# A nanobody against phosphohistidine phosphatase

This site on phosphohistidine phosphatase poses a problem of mixed chemistry. Its loops and helices set acidic and basic side chains beside exposed backbone and small hydrophobic patches. A binder has to cover the greasy parts while giving the polar groups it buries partners as good as the water they lose. All structures and binding effects described here are computed, and none has been measured.

Target sequence: MKTVLFARHAKSNWGQEGISDFERPLNSQGEVDAPAMASYLEQCGYVIHQILSSDAARAMATATEYKNHLTPQIDILTEHSLYLASHLDIADVVKNISAKNSTVMIVGHNPGMSEIVDYYVDGSVDDMPTCSVAIVQFDVSNWKDVKVASGDLLAFEYPKKLI

Starting nanobody: QVQLVESGGGLVQAGGSLRLSCAASGINFDDNLMAWYRQDPGKQRALVARIAWDGTSKYDDSVKGRFTISRDNAKNTVHLQMNSLKPEDTAVYYCNAFPEDYPGGYWGQGTQVTVSS

Predicted structure:
Amino acid sequence: MKTVLFARHAKSNWGQEGISDFERPLNSQGEVDAPAMASYLEQCGYVIHQILSSDAARAMATATEYKNHLTPQIDILTEHSLYLASHLDIADVVKNISAKNSTVMIVGHNPGMSEIVDYYVDGSVDDMPTCSVAIVQFDVSNWKDVKVASGDLLAFEYPKKLI
Amino acid sequence: QVQLVESGGGLVQAGGSLRLSCAASGINFDDNLMAWYRQDPGKQRALVARIAWDGTSKYDDSVKGRFTISRDNAKNTVHLQMNSLKPEDTAVYYCNAFPEDYPGGYWGQGTQVTVSS
Repeated sequence: MKTVLFARHAKSNWGQEGISDFERPLNSQGEVDAPAMASYLEQCGYVIHQILSSDAARAMATATEYKNHLTPQIDILTEHSLYLASHLDIADVVKNISAKNSTVMIVGHNPGMSEIVDYYVDGSVDDMPTCSVAIVQFDVSNWKDVKVASGDLLAFEYPKKLI
Repeated sequence: QVQLVESGGGLVQAGGSLRLSCAASGINFDDNLMAWYRQDPGKQRALVARIAWDGTSKYDDSVKGRFTISRDNAKNTVHLQMNSLKPEDTAVYYCNAFPEDYPGGYWGQGTQVTVSS
């Protein structure tokens, strides 16, 4: 069994005079939502062996909250290919996950995150709100064997669901 | 109401060029990630190119070096310059706007591009 937690970064806004898209930070709502989601997943008892994240500032800030709550001893691995990624880019990242890691979080951007969940889960998932997490499990022994429509959606969590 | 209106499609011979345009209204254009997708008959839409508000762009490998995405934030338009066209580029091309404030996005109605050999 291989499991991916597909996470969309927490809310960020425009208002970025002199700040590039890559450097755009979380907004005040995102600063509330990211630790709330991380705390919730911690309370649910999820075990995560690795976090892979887009290297954009808003993705790293979100990933850092998940690291601090869920797996503080493991460094986040940055993957620039996740920045504004298509679902095909994300699928390539999934196929290249280290075999020693059975449960991995991937922090990235929409629409690519919603598209990769739709790609893997037959029976469609609604578009992912900011800071949402879709938990998808694959009945495979190797990450290379992960295929289209071969995933089971175990959970779909988002900040407004916690209120 | 949000509208995305594509134009610039048509018939062109292989090796030729086309420039697609998308005019956006009813959205805060600067808050949207803009993109072009294409769809072959009977297949799902596939990303061609994507552009952030600051011009940062990403391309599908099949179009790198041939296609250029650009946006004019003052005119609320996004463009796709398509050079060195191949018959394999024949598809309906869709403009897409993806706002940060919503889980989903908006789609145009599409423009046909046909590349003859």

Residues are numbered sequentially along each chain, not by an antibody scheme. Each design makes its swaps in the baseline, the best nanobody so far, and is compared with it.

## CDR2 and its CDR1 neighbours

The first design makes the swap D54N in CDR2, where the aspartate rests against target D21 and hydrogen-bonds to its backbone. Relative to the baseline, D54N makes the predicted interaction far weaker. The variant cannot be placed reliably on the target, so there are no new contacts to read. Asparagine has nearly the shape of aspartate, which suggests that the charged carboxylate matters, perhaps as the better acceptor for a backbone NH.

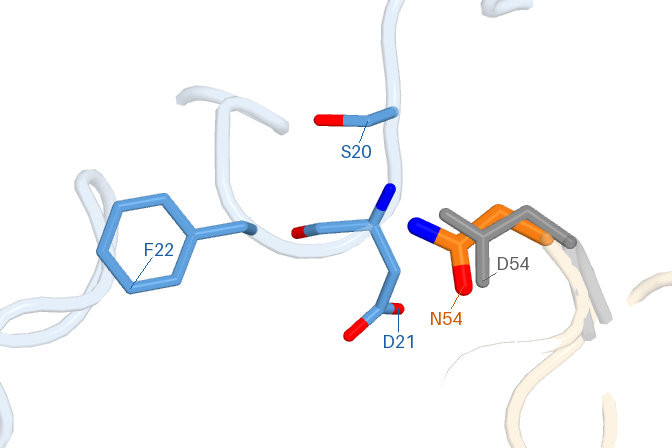
D54N is overlaid on the baseline pose, with the old side chain gray, the new one orange, and target S20, D21 and F22 blue. Dashes in these pictures mark polar contacts in a single prediction; the text follows the consensus of the predictions, so the two can differ.

The next design pairs N28G in CDR1 with R50S in CDR2. N28 has no lasting contact, while R50 hydrogen-bonds to the backbone of target L84 and A85 and lies against target P111. Together the swaps strengthen predicted binding, and both enter the baseline. Neither new residue holds a contact. Binder D30 now meets target W14, and binder K58 gains target L84 while letting go of S81, A85 and D89. Burying the arginine may cost more than its hydrogen bonds repay, or glycine may relax CDR1, but the two effects cannot be separated.

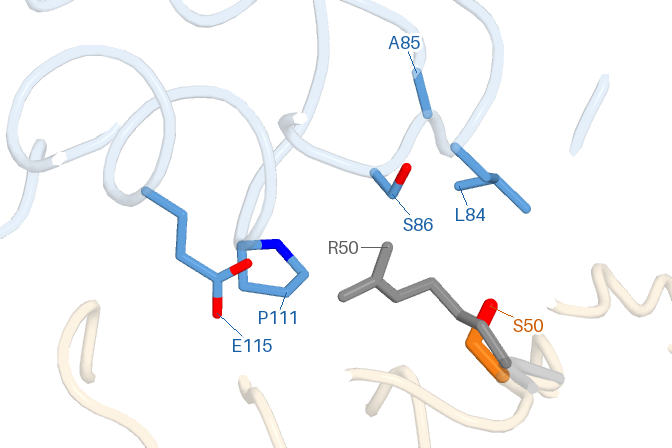
R50S is shown with target L84, A85, S86, P111 and E115.

S50I then replaces that serine, which makes no steady contact. The swap is expected to raise affinity, and it is carried forward. Isoleucine reaches target P111, and binder K58 recovers its hydrogen bond to the target's S81 backbone and its salt bridge with D89. A branched hydrocarbon probably suits this spot because it covers the proline ring without burying a charge.

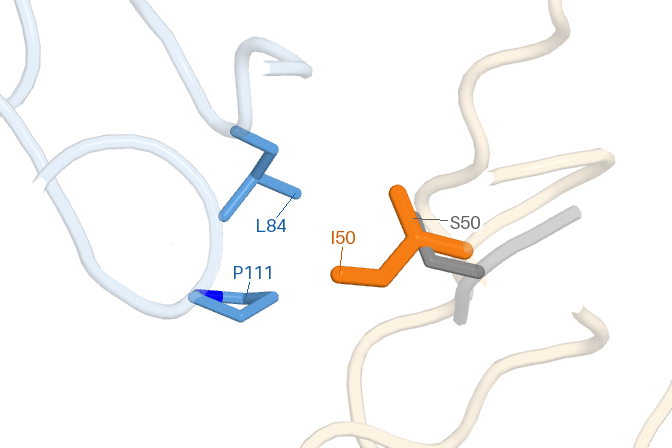
S50I is shown beside target L84 and P111.

In CDR1, N32S changes another residue with no persistent target contact. The variant's predicted affinity comes out ahead, so S32 joins G28 and I50 in the baseline. Serine does not engage the target either, and binder E100 loses a hydrogen bond to target S12. The contacts do not explain the gain.

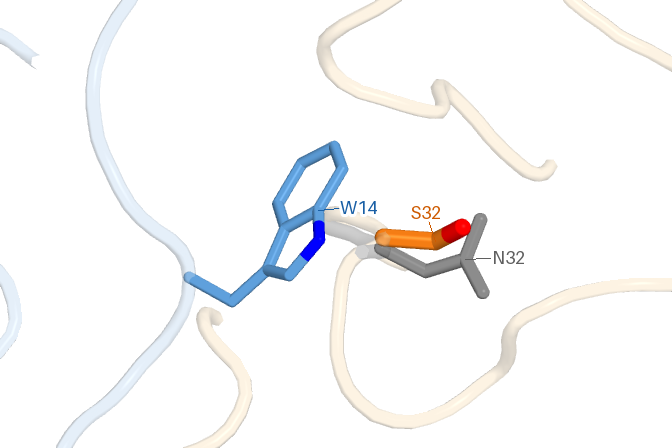
N32S is shown with target W14.

## Across the binding loops

P99N alters a CDR3 proline that only grazes target R8. Once it is made, the modelled interaction is badly undermined. Asparagine grazes R8 too, while binder E100 gains a salt bridge with target R58 and binder K58 comes off target L84. With so little change at position 99 itself, the likelier cause is the loss of proline's restraint on the loop backbone.

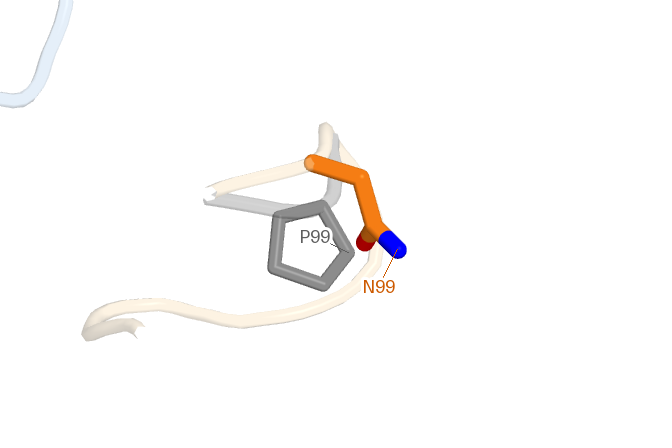
P99N is shown, with no target residue near enough to draw.

Back in CDR2, I50H and D54S together replace the isoleucine on target P111 and the aspartate bonded to the backbone of target D21. The pair makes the predicted interaction much weaker than the baseline's, and no dependable bound arrangement emerges. Losing the carboxylate would fit the D54N result, but a polar histidine beside P111 could also contribute.

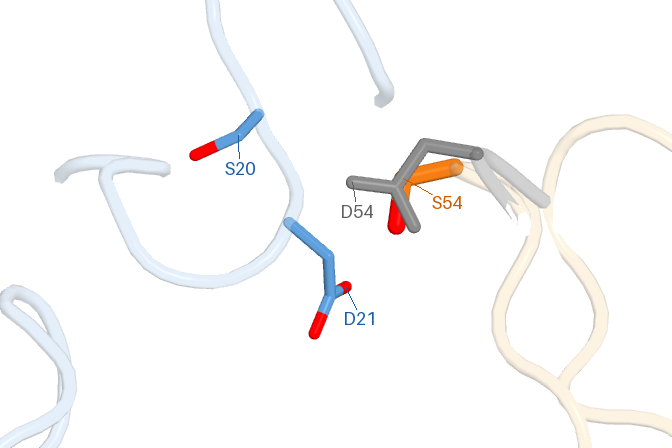
D54S is overlaid on the baseline pose, beside target S20 and D21.

P99W puts a large aromatic ring in place of the proline that brushes target R8. This greatly weakens computed binding. Tryptophan finds no steady partner, and binder P103 loses both its backbone hydrogen bond to target N110 and its contact with P129. New hydrogen bonds, from binder E100 to target S12 and from the binder's G104 backbone to target D127, do not compensate. CDR3 appears to settle into a less favorable shape.

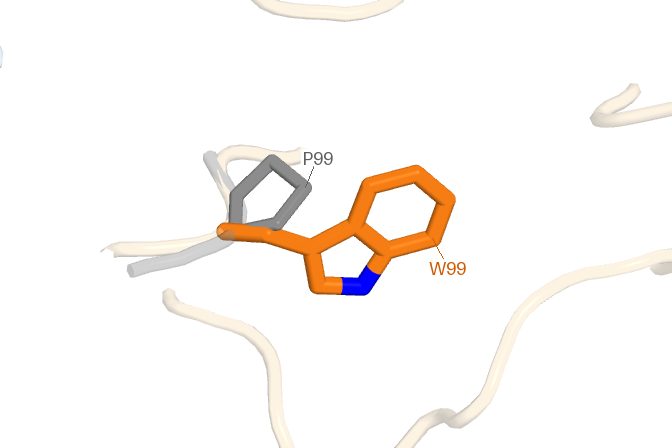
P99W is shown, with no target residue within drawing range.

In CDR1, D31N removes the charge from a residue lying against target W14. The swap is expected to leave affinity about the same, and the baseline keeps D31. Asparagine meets W14 just as aspartate does, so this contact seems to depend more on shape than on charge.

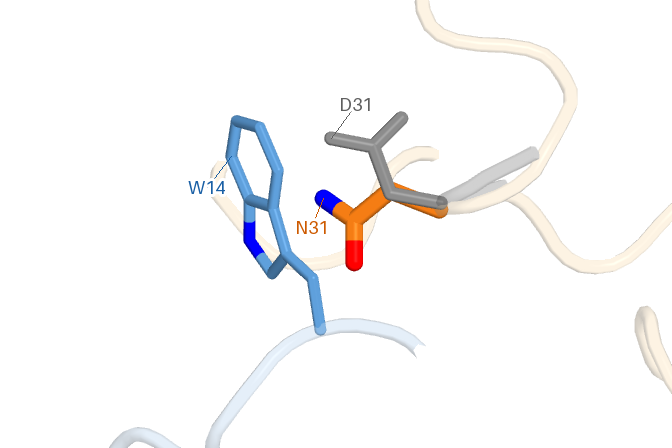
D31N is shown against target W14.

P99V tries a compact, branched side chain where proline skims target R8. Its predicted affinity comes out behind the baseline's. Valine makes no stable contact, and although binder P103 picks up target M128, the backbone hydrogen bonds from binder E100 to target R8 and from P103 to target N110 disappear. Valine restricts the backbone more than asparagine or tryptophan does, which may be why it costs less. All three results fit a role for proline in shaping CDR3.

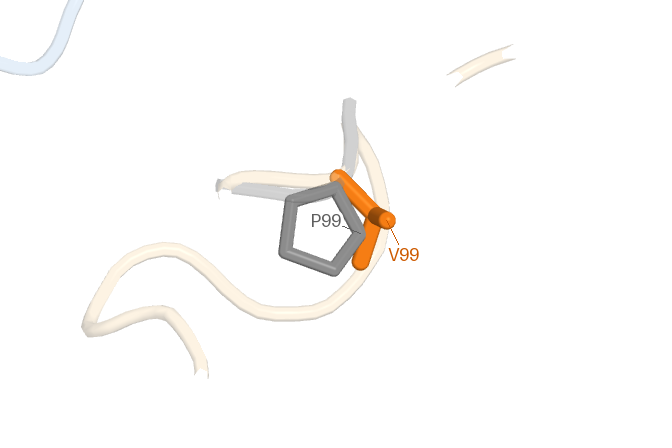
P99V is shown, with no target residue close enough to include.

## The salt bridges and their surroundings

One design combines T56A in CDR2 with E100T in CDR3. T56 sits against target Y83, while E100 forms a salt bridge with target R24, leans on W14 and makes a backbone hydrogen bond to R8. With both swaps made, the predicted interaction is severely weakened. A56 only brushes target Y83 and L84, and T100 keeps the backbone bond but loses R24 and W14. Binder K58 also leaves L84, though binder D101 gains target K11 and the binder's Y102 backbone bonds to R8. The lost charge pair and the reduced packing are both plausible causes, and neither swap can be blamed alone.

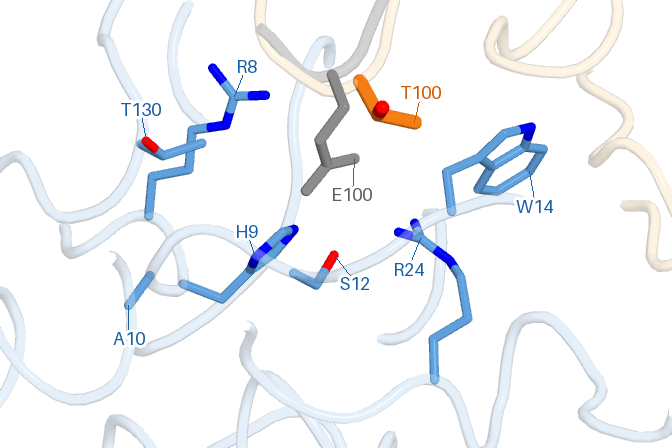
E100T is shown among target residues including R8, S12, W14 and R24.

K58G removes a CDR2 lysine that hydrogen-bonds to the backbone of target S81 and Y83, lies along L84 and pairs with D89. Compared with the baseline, the modelled interaction is weaker. Glycine keeps none of these contacts. Lysine probably fits because its hydrocarbon stem covers the leucine while its charged tip serves the backbone carbonyls and the carboxylate.

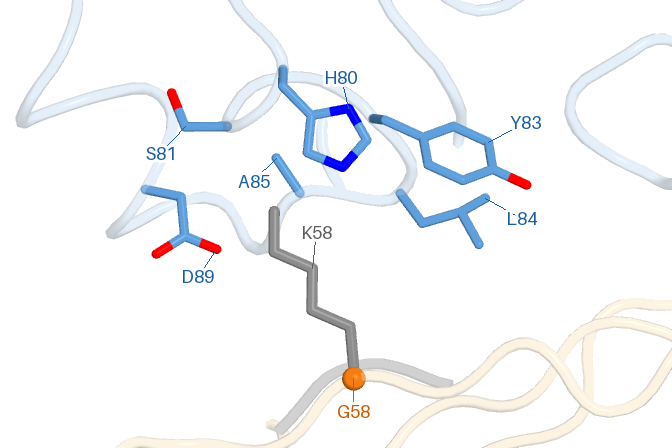
K58G is shown with target residues including S81, Y83, L84 and D89.

## Around target P111, D21 and L84

F98Y adds a hydroxyl to the CDR3 ring that rests on target P111. This weakens predicted binding. Tyrosine leaves P111 to contact and hydrogen-bond with target N110, while binder P103 loses its own backbone bond to N110 and its contact with target P129. The new hydrogen bond seems to come at the expense of a better arrangement.

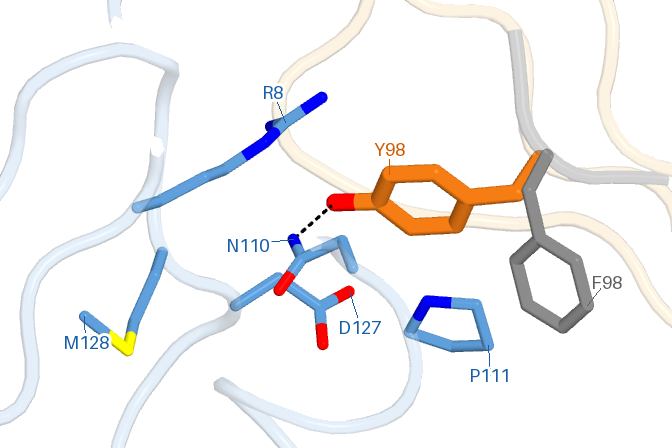
F98Y is shown with target R8, N110, P111, D127 and M128.

D54L puts a hydrocarbon of similar shape in place of the CDR2 aspartate bonded to the backbone of target D21. It is expected to lower affinity sharply. Leucine lies against target S20 instead, and its side chain cannot form a hydrogen bond. Taken with the asparagine and serine designs, this points to a need for the carboxylate, even next to an acidic target residue.

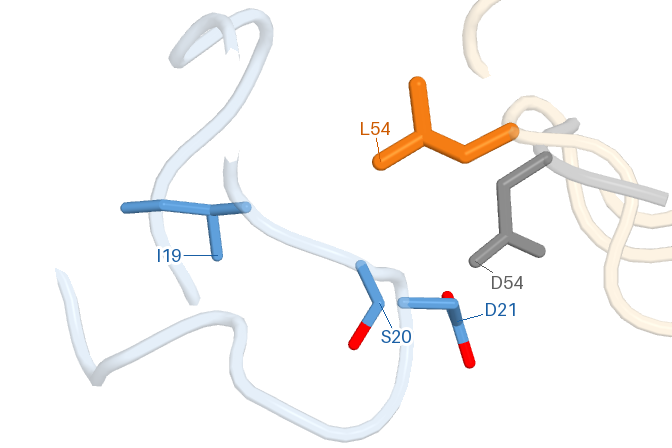
D54L is shown beside target I19, S20 and D21.

L33A shortens the CDR1 leucine that meets target L84. Set against the baseline, its computed affinity falls behind. Alanine holds no contact with the target, so the likely cost is the loss of buried hydrophobic surface between the leucines.

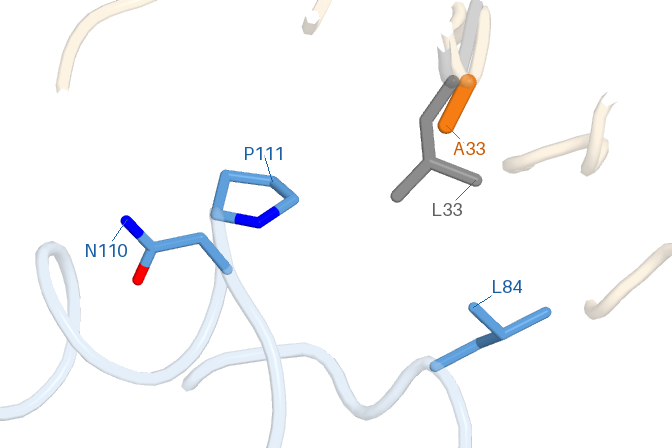
L33A is shown with target L84, N110 and P111.

F98W enlarges the CDR3 ring that covers target P111. Once it is made, the predicted interaction is undermined. Tryptophan keeps P111 and also reaches target N110 and D127, so lost contacts do not explain the result. The larger ring may crowd these polar groups or shield them from water, and tyrosine likewise fares worse while pressing on N110.

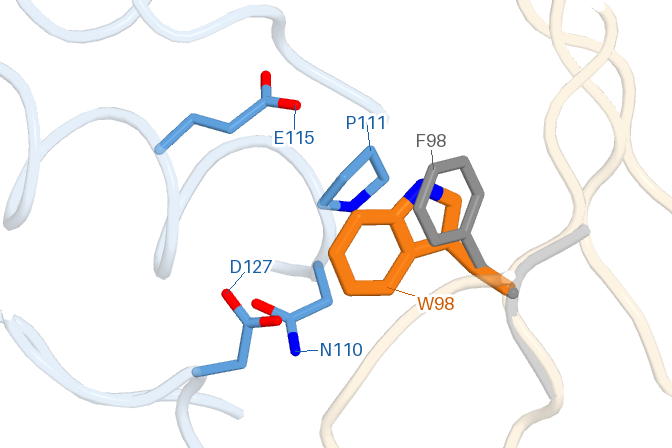
F98W is shown with target N110, P111, E115 and D127.

## The interface as a whole

The best design carries N28G, N32S and, by way of serine, R50I. It is predicted to bind far better than the starting nanobody, and its interface is modelled with confidence.

Final nanobody: QVQLVESGGGLVQAGGSLRLSCAASGIGFDDSLMAWYRQDPGKQRALVAIIAWDGTSKYDDSVKGRFTISRDNAKNTVHLQMNSLKPEDTAVYYCNAFPEDYPGGYWGQGTQVTVSS

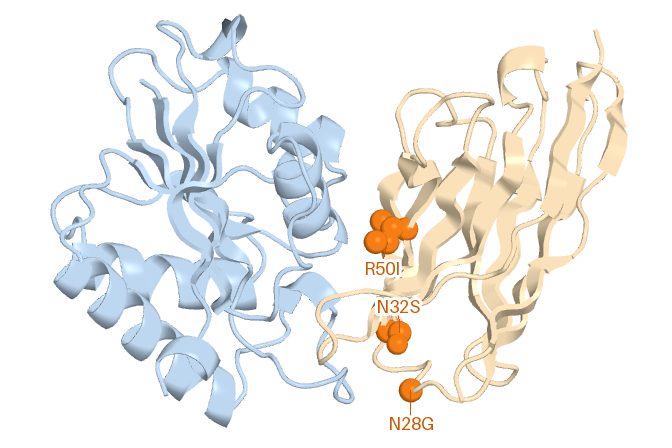
The final complex shows the target in pale blue, the binder in pale orange, and side chains that differ from the start as orange spheres.

The predictions favor well-fitted nonpolar side chains over the target's hydrophobic patches: binder L33 on target L84, and binder I50 and F98 on target P111. Around these they favor charged groups with specific partners, namely binder D54 at the backbone of target D21, and binder K58 at target D89 and the nearby backbone. Binder T56 on target Y83 and binder E100 at target R24 also look worth keeping, though they are tested only together.

Residues with little contact matter too. In the binder, the predictions favor proline at 99, probably to shape CDR3, and serine at 32 for reasons the contacts do not reveal. Glycine at 28 is never tested alone, and position 31 accepts either aspartate or asparagine. The predictions argue against neutralizing D54, replacing P99, trimming L33 or K58, and making F98 larger or more polar.